# Designing a minibinder against a cupin barrel

A histidine in a target loop marks this binding site, with glutamate, asparagine and arginine in the same patch and a face of beta strands alongside. The target is a Cupin 2 conserved barrel domain-containing protein, and the binder is a helical miniprotein of 79 residues. Every structure and outcome here is a model's prediction, not an experimental result.

Target sequence: MGRMDDVTALAAEHLALARKDPHGRSAYLFLHDGPLRQSVIALTQGSSLEEHNTPPAASIHVLQGSVRLTEGTADQDIPAGCVQRVPPLRHGVLALEDAVFILTAVTGTD

Starting binder: SRWRGYTREEAELIENAAYAFYIMGTRAGDIVEEAARSGDLRATLRIIEELARRYESPSMAYRYLLETIEELRRALRRR

Backbone model:
């Protein structure tokens, strides 16, 4: 049975949690359907997700604020309202201001 | 590509643990993926458990990690 998740409410909730977190982060996997994952991730300004290996397919959809997708020496800034494909290389995410995004990831596709 | 030495369920659970560490904002997921290359479920689970103690947190992502660890423990017992 599916349920509806209110991403506006999740964004507000997780931004508040990120502001209380010592590392300025909060994340919640709200949808996990087989290989498909969607998580809400909030970062306070200057907080980051560290570089790591990328799932085979992923996208970042910024709901609020803006983030910088870092990949080696190449950076891409993603403002609110925009969706960016995450390339299959190591990457990190830096919040340029208090930000919330949806990470969509597909894994286990071999 | 996929690691060898695991059932499909076990590999998915290891992927879920690595994903949890990723959304927690840490590099621990890379350590999990490297450990998984051994094909040794018991050894990989021990590493996941050690990382979980290091990154203990009240967050929802951490709770998901703990649930995943419990599922991995059950999978190990079924071997």
């Amino acid at each position: 049975m599916g349920r509806m998740d209110d991403v506006t409410a999740l964004a507000a909730e997780h931004l508040a949690l990120a502001r209380k977190d010592p590392h300025g982060r909060s994340a919640y996997l709200f949808l996990h359907d087989g290989p498909l994952r969607q998580s809400v991730i909030a970062l306070t300004q200057g907080s980051s997700l560290e570089e790591h290996n990328t799932p085979p397919a992923a996208s970042i959809h910024v709901l609020q604020g803006s983030v910088r997708l870092t990949e080696g020496t190449a950076d891409q800034d993603i403002p609110a309202g925009c969706v960016q494909r995450v390339p299959p290389l190591r990457h990190g995410v830096l919040a340029l201001e208090d930000a919330v995004f949806i990470l969509t990831a597909v894994t286990g596709t071999d | 590509s996929r690691w060898r030495g695991y059932t499909r369920e076990e590999a998915e659970l290891i992927e879920n643990a690595a994903y949890a560490f990723y959304i927690m904002g840490t590099r621990a997921g890379d350590i999990v993926e490297e450990a998984a290359r051994s094909g040794d479920l018991r050894a990989t689970l021990r590493i996941i458990e050690e990382l979980a103690r290091r990154y203990e947190s009240p967050s929802m992502a951490y709770r998901y990690l703990l649930e995943t660890i419990e599922e991995l423990r059950r999978a190990l017992r079924r071997r």

Each step makes changes to the working design, meaning the best binder so far.

## The binder's framework and the histidine loop

Would Y55E, at a helix 3 tyrosine with no lasting target contact, make the binder better? Probably, yes, and it is carried forward. The glutamate makes no lasting contact either, so the interface does not explain the gain.

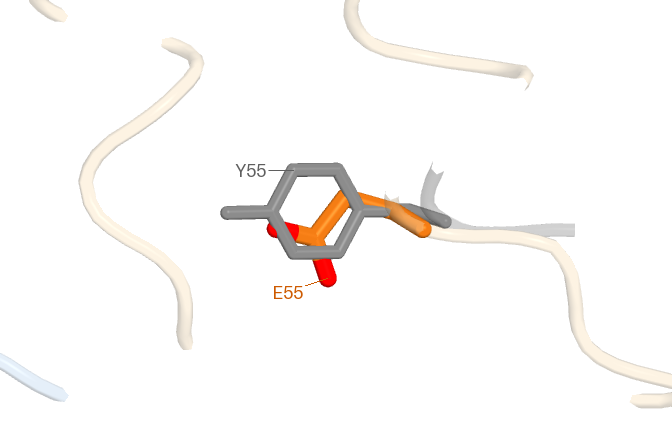
Y55E, with the old side chain gray and the new one orange; target residues, blue in close-ups, are too distant to appear here. Here and below, any dashes link polar atoms that lie close in one sampled model; the discussion ignores those that don't recur across predictions.

Is G29L, where the binder's helix 2 brushes target His52, a gain, a loss or a wash? A predicted loss, so Gly29 stays. Leu29 rests against His52, but binder Asp30 loses its own packing there and its hydrogen bond to the backbone of target Asn53. The added bulk probably displaces a more useful neighbor.

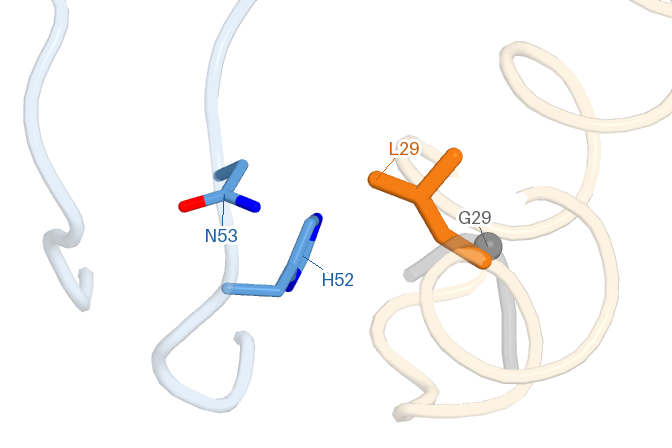
G29L beside target His52 and Asn53.

## Across the strands and loops

Binder Arg2 and Glu15 graze the target's tail, Ala61 sits against target Ala27, and Asp30 engages target His52, Asn53 and Arg90. Does R2E+E15Y+D30A+A61Y undermine the working design? Yes, badly: the model finds no reliable placement. Alanine cannot keep the salt bridge to Arg90, and Tyr61 may crowd the strand, but neither effect is isolated.

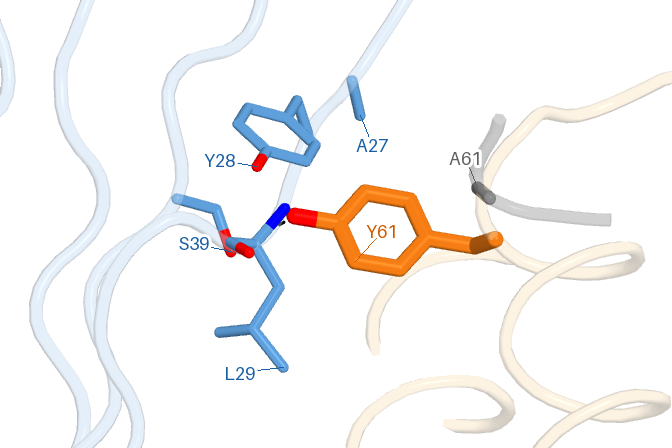
A61Y near target Ala27, Tyr28, Leu29 and Ser39.

In helix 1, Tyr19 lies on target Leu29, Arg37 and Leu103 and hydrogen-bonds to Ser39. Binder Ile23 covers target Ala27, Ser39 and Ile41, while Met24 makes a backbone hydrogen bond to target Arg25. Would Y19T+I23F+M24Q+D30E, which also lengthens Asp30, improve the binder? Probably not; it looks far worse, with no dependable position. Shrinking one strand-facing side chain while enlarging another may spoil the fit.

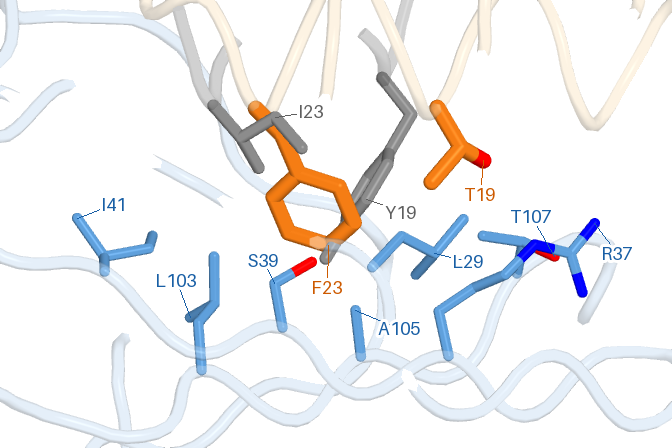
I23F+Y19T near target Leu29, Arg37, Ser39 and Ile41.

Binder Asn16 hydrogen-bonds to target Arg37, and Asp30 holds the histidine loop. In helix 4, Met60 meets target His14 and Tyr28, and Tyr64 meets target Leu29. Is N16Y+D30E+M60L+Y64I a gain, a loss or a wash? A large predicted loss, with uncertain docking. Even changes that preserve charge or hydrophobic character alter reach and shape, which may matter here.

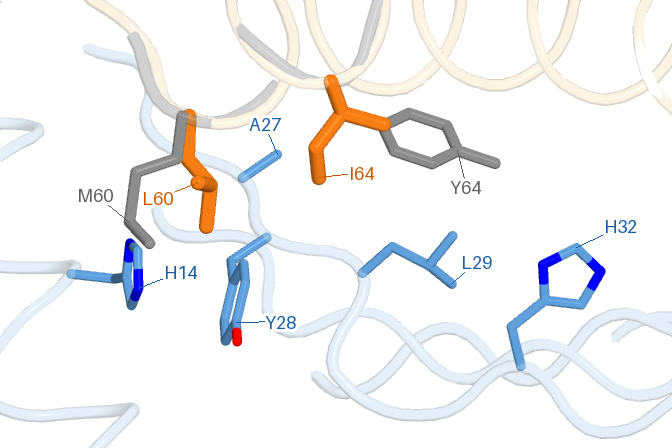
M60L+Y64I, overlaid on the earlier design's pose, near target His14, Tyr28 and Leu29.

Binder Tyr22 touches target His52 and Leu103 and hydrogen-bonds to His91. Binder Gly25 pairs backbones with target Glu50, Ile23 covers the strands, and Ser1 grazes target Asp110. Does S1F+Y22W+I23F+G25E undermine this arrangement? Yes, severely in the prediction, which leaves no trustworthy contacts. Every replacement is larger, so crowding is plausible.

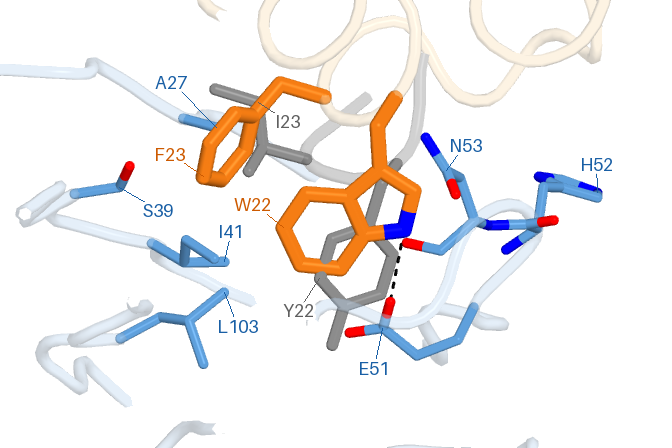
I23F+Y22W near target Ile41, His52 and Leu103.

Would E70R, at a helix 4 glutamate that keeps no hold on the target, make the binder better? Probably not; it looks unchanged and is set aside. Arginine finds no steady target partner either, which may be why reversing the charge matters little.

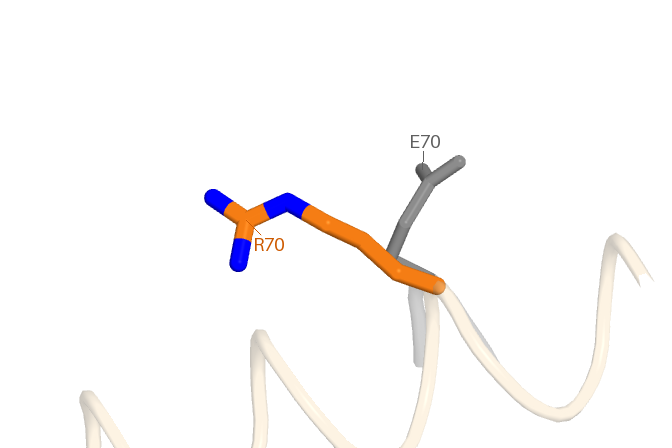
E70R, with no target residue near enough to draw.

Binder Tyr19 rests on the strands, Tyr22 and Asp30 meet target His52, and Glu33 skims target Asn53. Is Y19V+Y22I+D30N+E33S a gain, a loss or a wash? A heavy computed loss, with no convincing complex. Giving up Tyr19's ring and hydroxyl along with Asp30's charge could loosen both patches at once.

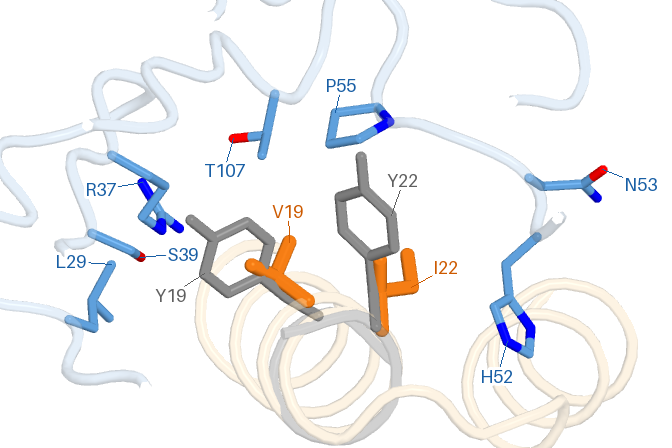
Y19V+Y22I near target Leu29, Arg37, Ser39 and His52.

Binder Asn16 and Tyr19 share target Arg37, Tyr22 reaches target His52, and Met60 meets target His14 and Tyr28. Does N16W+Y19E+Y22H+M60W undermine the working design? Yes, it is predicted to be far worse, and its placement is unclear. A charge beside the target's leucines may be costly, as may two bulky tryptophans.

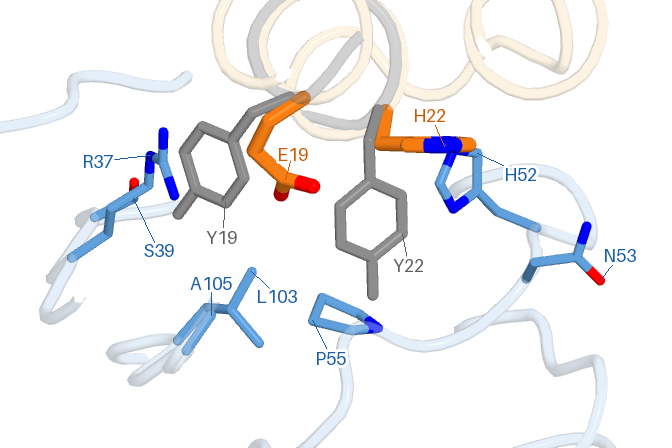
Y19E+Y22H, overlaid on the earlier design's pose, near target Arg37, Ser39 and His52.

Binder Tyr22, Gly29 and Asp30 gather around target His52, while Gly25 bonds to target Glu50. Would Y22T+G25H+G29N+D30L help? Probably not; it looks much worse and cannot be placed with confidence. Leucine cannot supply Asp30's polar bonds, and the glycine sites may have little spare room. The working design still carries only Y55E.

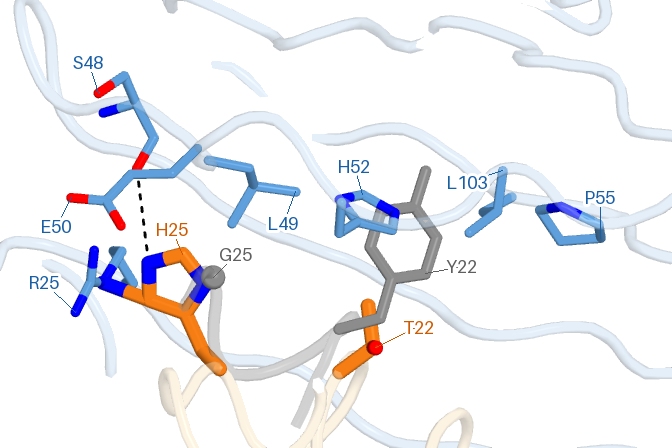
G25H+Y22T near target Arg25, Glu50 and His52.

## Helix 1 and the edges of the interface

Binder Tyr22 contacts target His52, His91 and Leu103, Met60 contacts target His14 and Tyr28, and Thr68 and Glu70 have no steady target partners. Is Y22V+M60E+T68V+E70R a gain, a loss or a wash? A predicted gain, and all four changes join the working design. Val22 keeps only His52, and Glu60 only Tyr28, so the contacts do not explain it. A compact side chain may seat more easily beside the histidine, or Val68 may steady the binder's fold. Only E70R has been tried alone, with little effect.

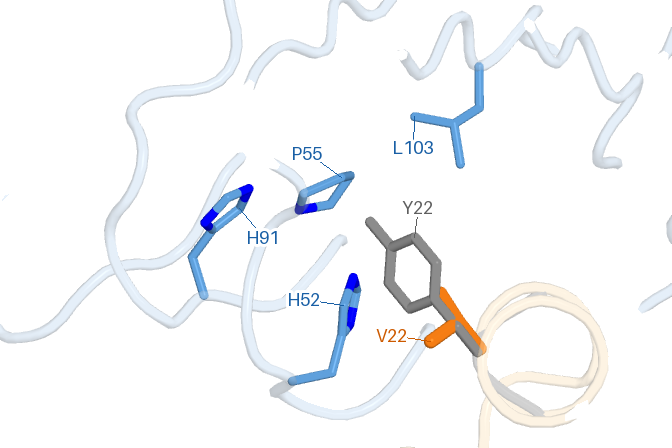
Y22V near target His52, Pro55, His91 and Leu103.

Binder Glu15 now hydrogen-bonds to the backbone of target Gly108, while the binder's Ala43, Glu50 and Pro58 make no lasting target contact. Does E15T+A43R+E50R+P58S undermine the working design? No, it builds on it in the prediction, and all four are kept. Thr15 only brushes target Arg37 and Thr107, the other three still lack steady contacts, and binder Tyr19 loses target Leu103. The benefit may lie in the binder's own fold or charge distribution.

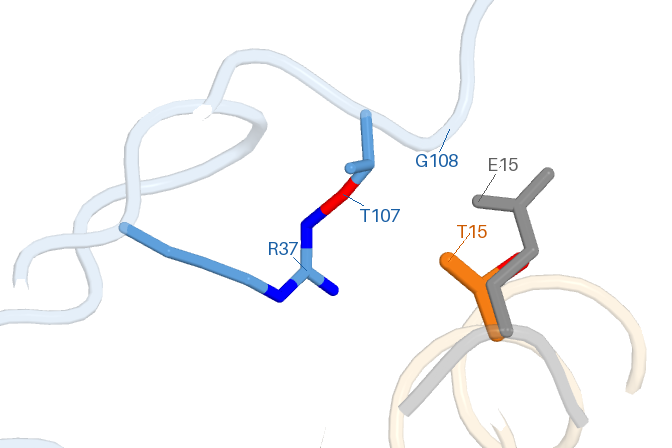
E15T near target Arg37, Thr107 and Gly108.

Binder Ser1 makes a backbone hydrogen bond to target Asp110, Val22 meets target His52, Thr26 grazes target Glu50, and Ala61 meets target Ala27. Would S1G+V22Y+T26S+A61S make the binder better? Probably not; it looks worse and is dropped. Tyr22 reaches target His52, Pro55, His91 and Leu103, Ser61 adds a backbone bond to Ala27, and binder Thr15 and Tyr19 gain packing. Gly1 loses the Asp110 bond, and Ser26 skims His52. The added contacts may carry a hidden cost, such as burying polar groups.

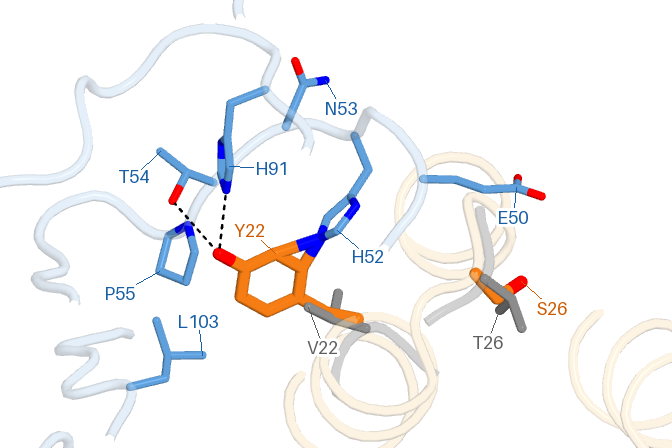
V22Y+T26S near target Glu50, His52, Pro55 and His91.

Binder Thr15 lightly touches target Arg37 and Thr107, Val22 rests on target His52, and loop residues Glu56 and Ser58 lack steady target contacts. Is T15E+V22Y+E56P+S58P a gain, a loss or a wash? A modelled loss, so it is not kept. Tyr22 again packs broadly and bonds to target His91, while Glu15 makes only glancing contact. Tyrosine's return is common to both setbacks, although the prolines could also strain the binder's loop.

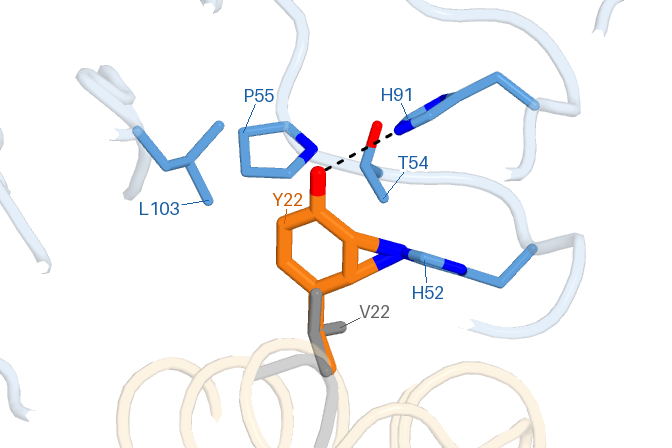
V22Y near target His52, Pro55, His91 and Leu103.

## Helix 2 and the charged patch

Binder Arg27 and Asp30 form salt bridges with target Glu50 and Arg90, respectively. Binder Arg2 skims the target's tail, and Ala61 sits on target Ala27. Does R2Y+R27H+D30W+A61W undermine the working design? Yes, greatly, with no credible docking predicted. Removing both charge pairs and forcing tryptophan against a strand are plausible causes.

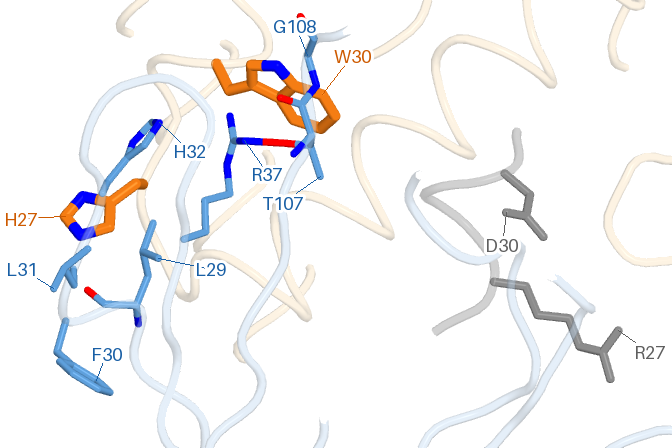
D30W+R27H, overlaid on the earlier design's pose, with target Leu29, His32, Arg37 and Thr107.

Binder Thr15 grazes target Arg37 and Thr107, Val22 meets target His52, Ile23 covers the strands, and Arg27 pairs with target Glu50. Would T15Y+V22L+I23S+R27D improve the binder? Probably not; it looks far worse, and its position is unresolved. Serine gives up nonpolar surface, and aspartate probably repels the target's glutamate.

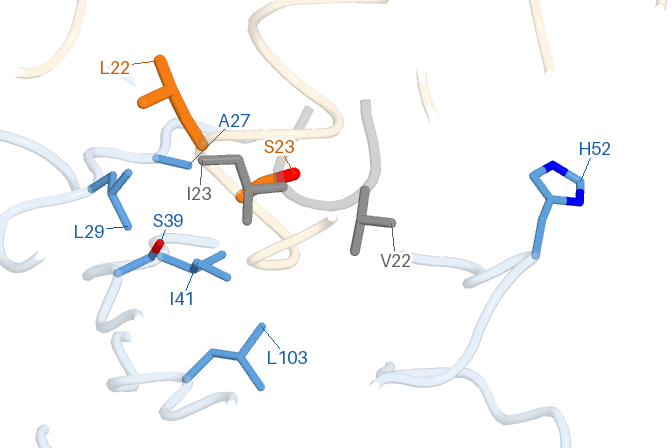
I23S+V22L near target Ala27, Ser39, Ile41 and His52.

## The whole interface

The best design comes from the twelfth step and is predicted to be far better than the start. It carries E15T+Y22V+A43R+E50R+Y55E+P58S+M60E+T68V+E70R.

Final binder: SRWRGYTREEAELITNAAYAFVIMGTRAGDIVEEAARSGDLRRTLRIIERLARREESSSEAYRYLLEVIRELRRALRRR

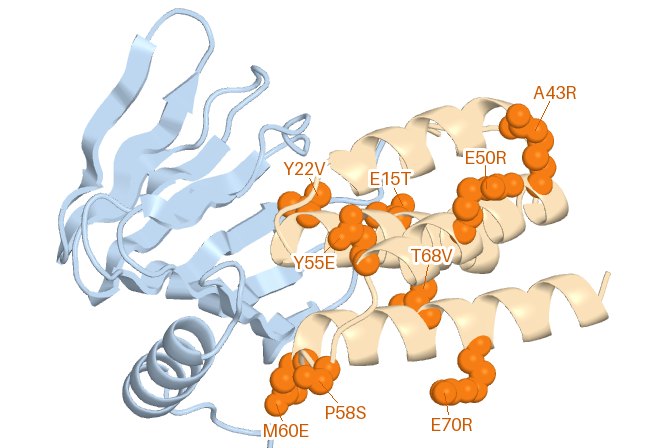
The final complex, with the target pale blue, the binder pale orange and side chains that differ from the start as orange spheres.

On the strands, the predictions favor an aromatic hydrogen-bonder, Tyr19, against target Leu29, Arg37 and Ser39, and a branched hydrophobe, Ile23, over target Ala27 and Ile41. Around them, the binder's polar Asn16 bonds to target Arg37, small Ala61 fits against target Ala27, and Tyr64 covers target Leu29.

At the histidine loop, they favor complementary charges: binder Arg27 for target Glu50, and binder Asp30 for target Arg90 and the Asn53 backbone. They also favor glycine at binder positions 25 and 29, and designs with compact Val22 over those with tyrosine. Apart from Gly29, these preferences are inferred from grouped changes.

The predictions argue against bulk at positions 29 and 61, and every step that replaces Tyr19, Ile23 or Asp30 fares far worse. They favor keeping those anchors while varying the edges and framework, since extra contacts alone do not ensure a better design.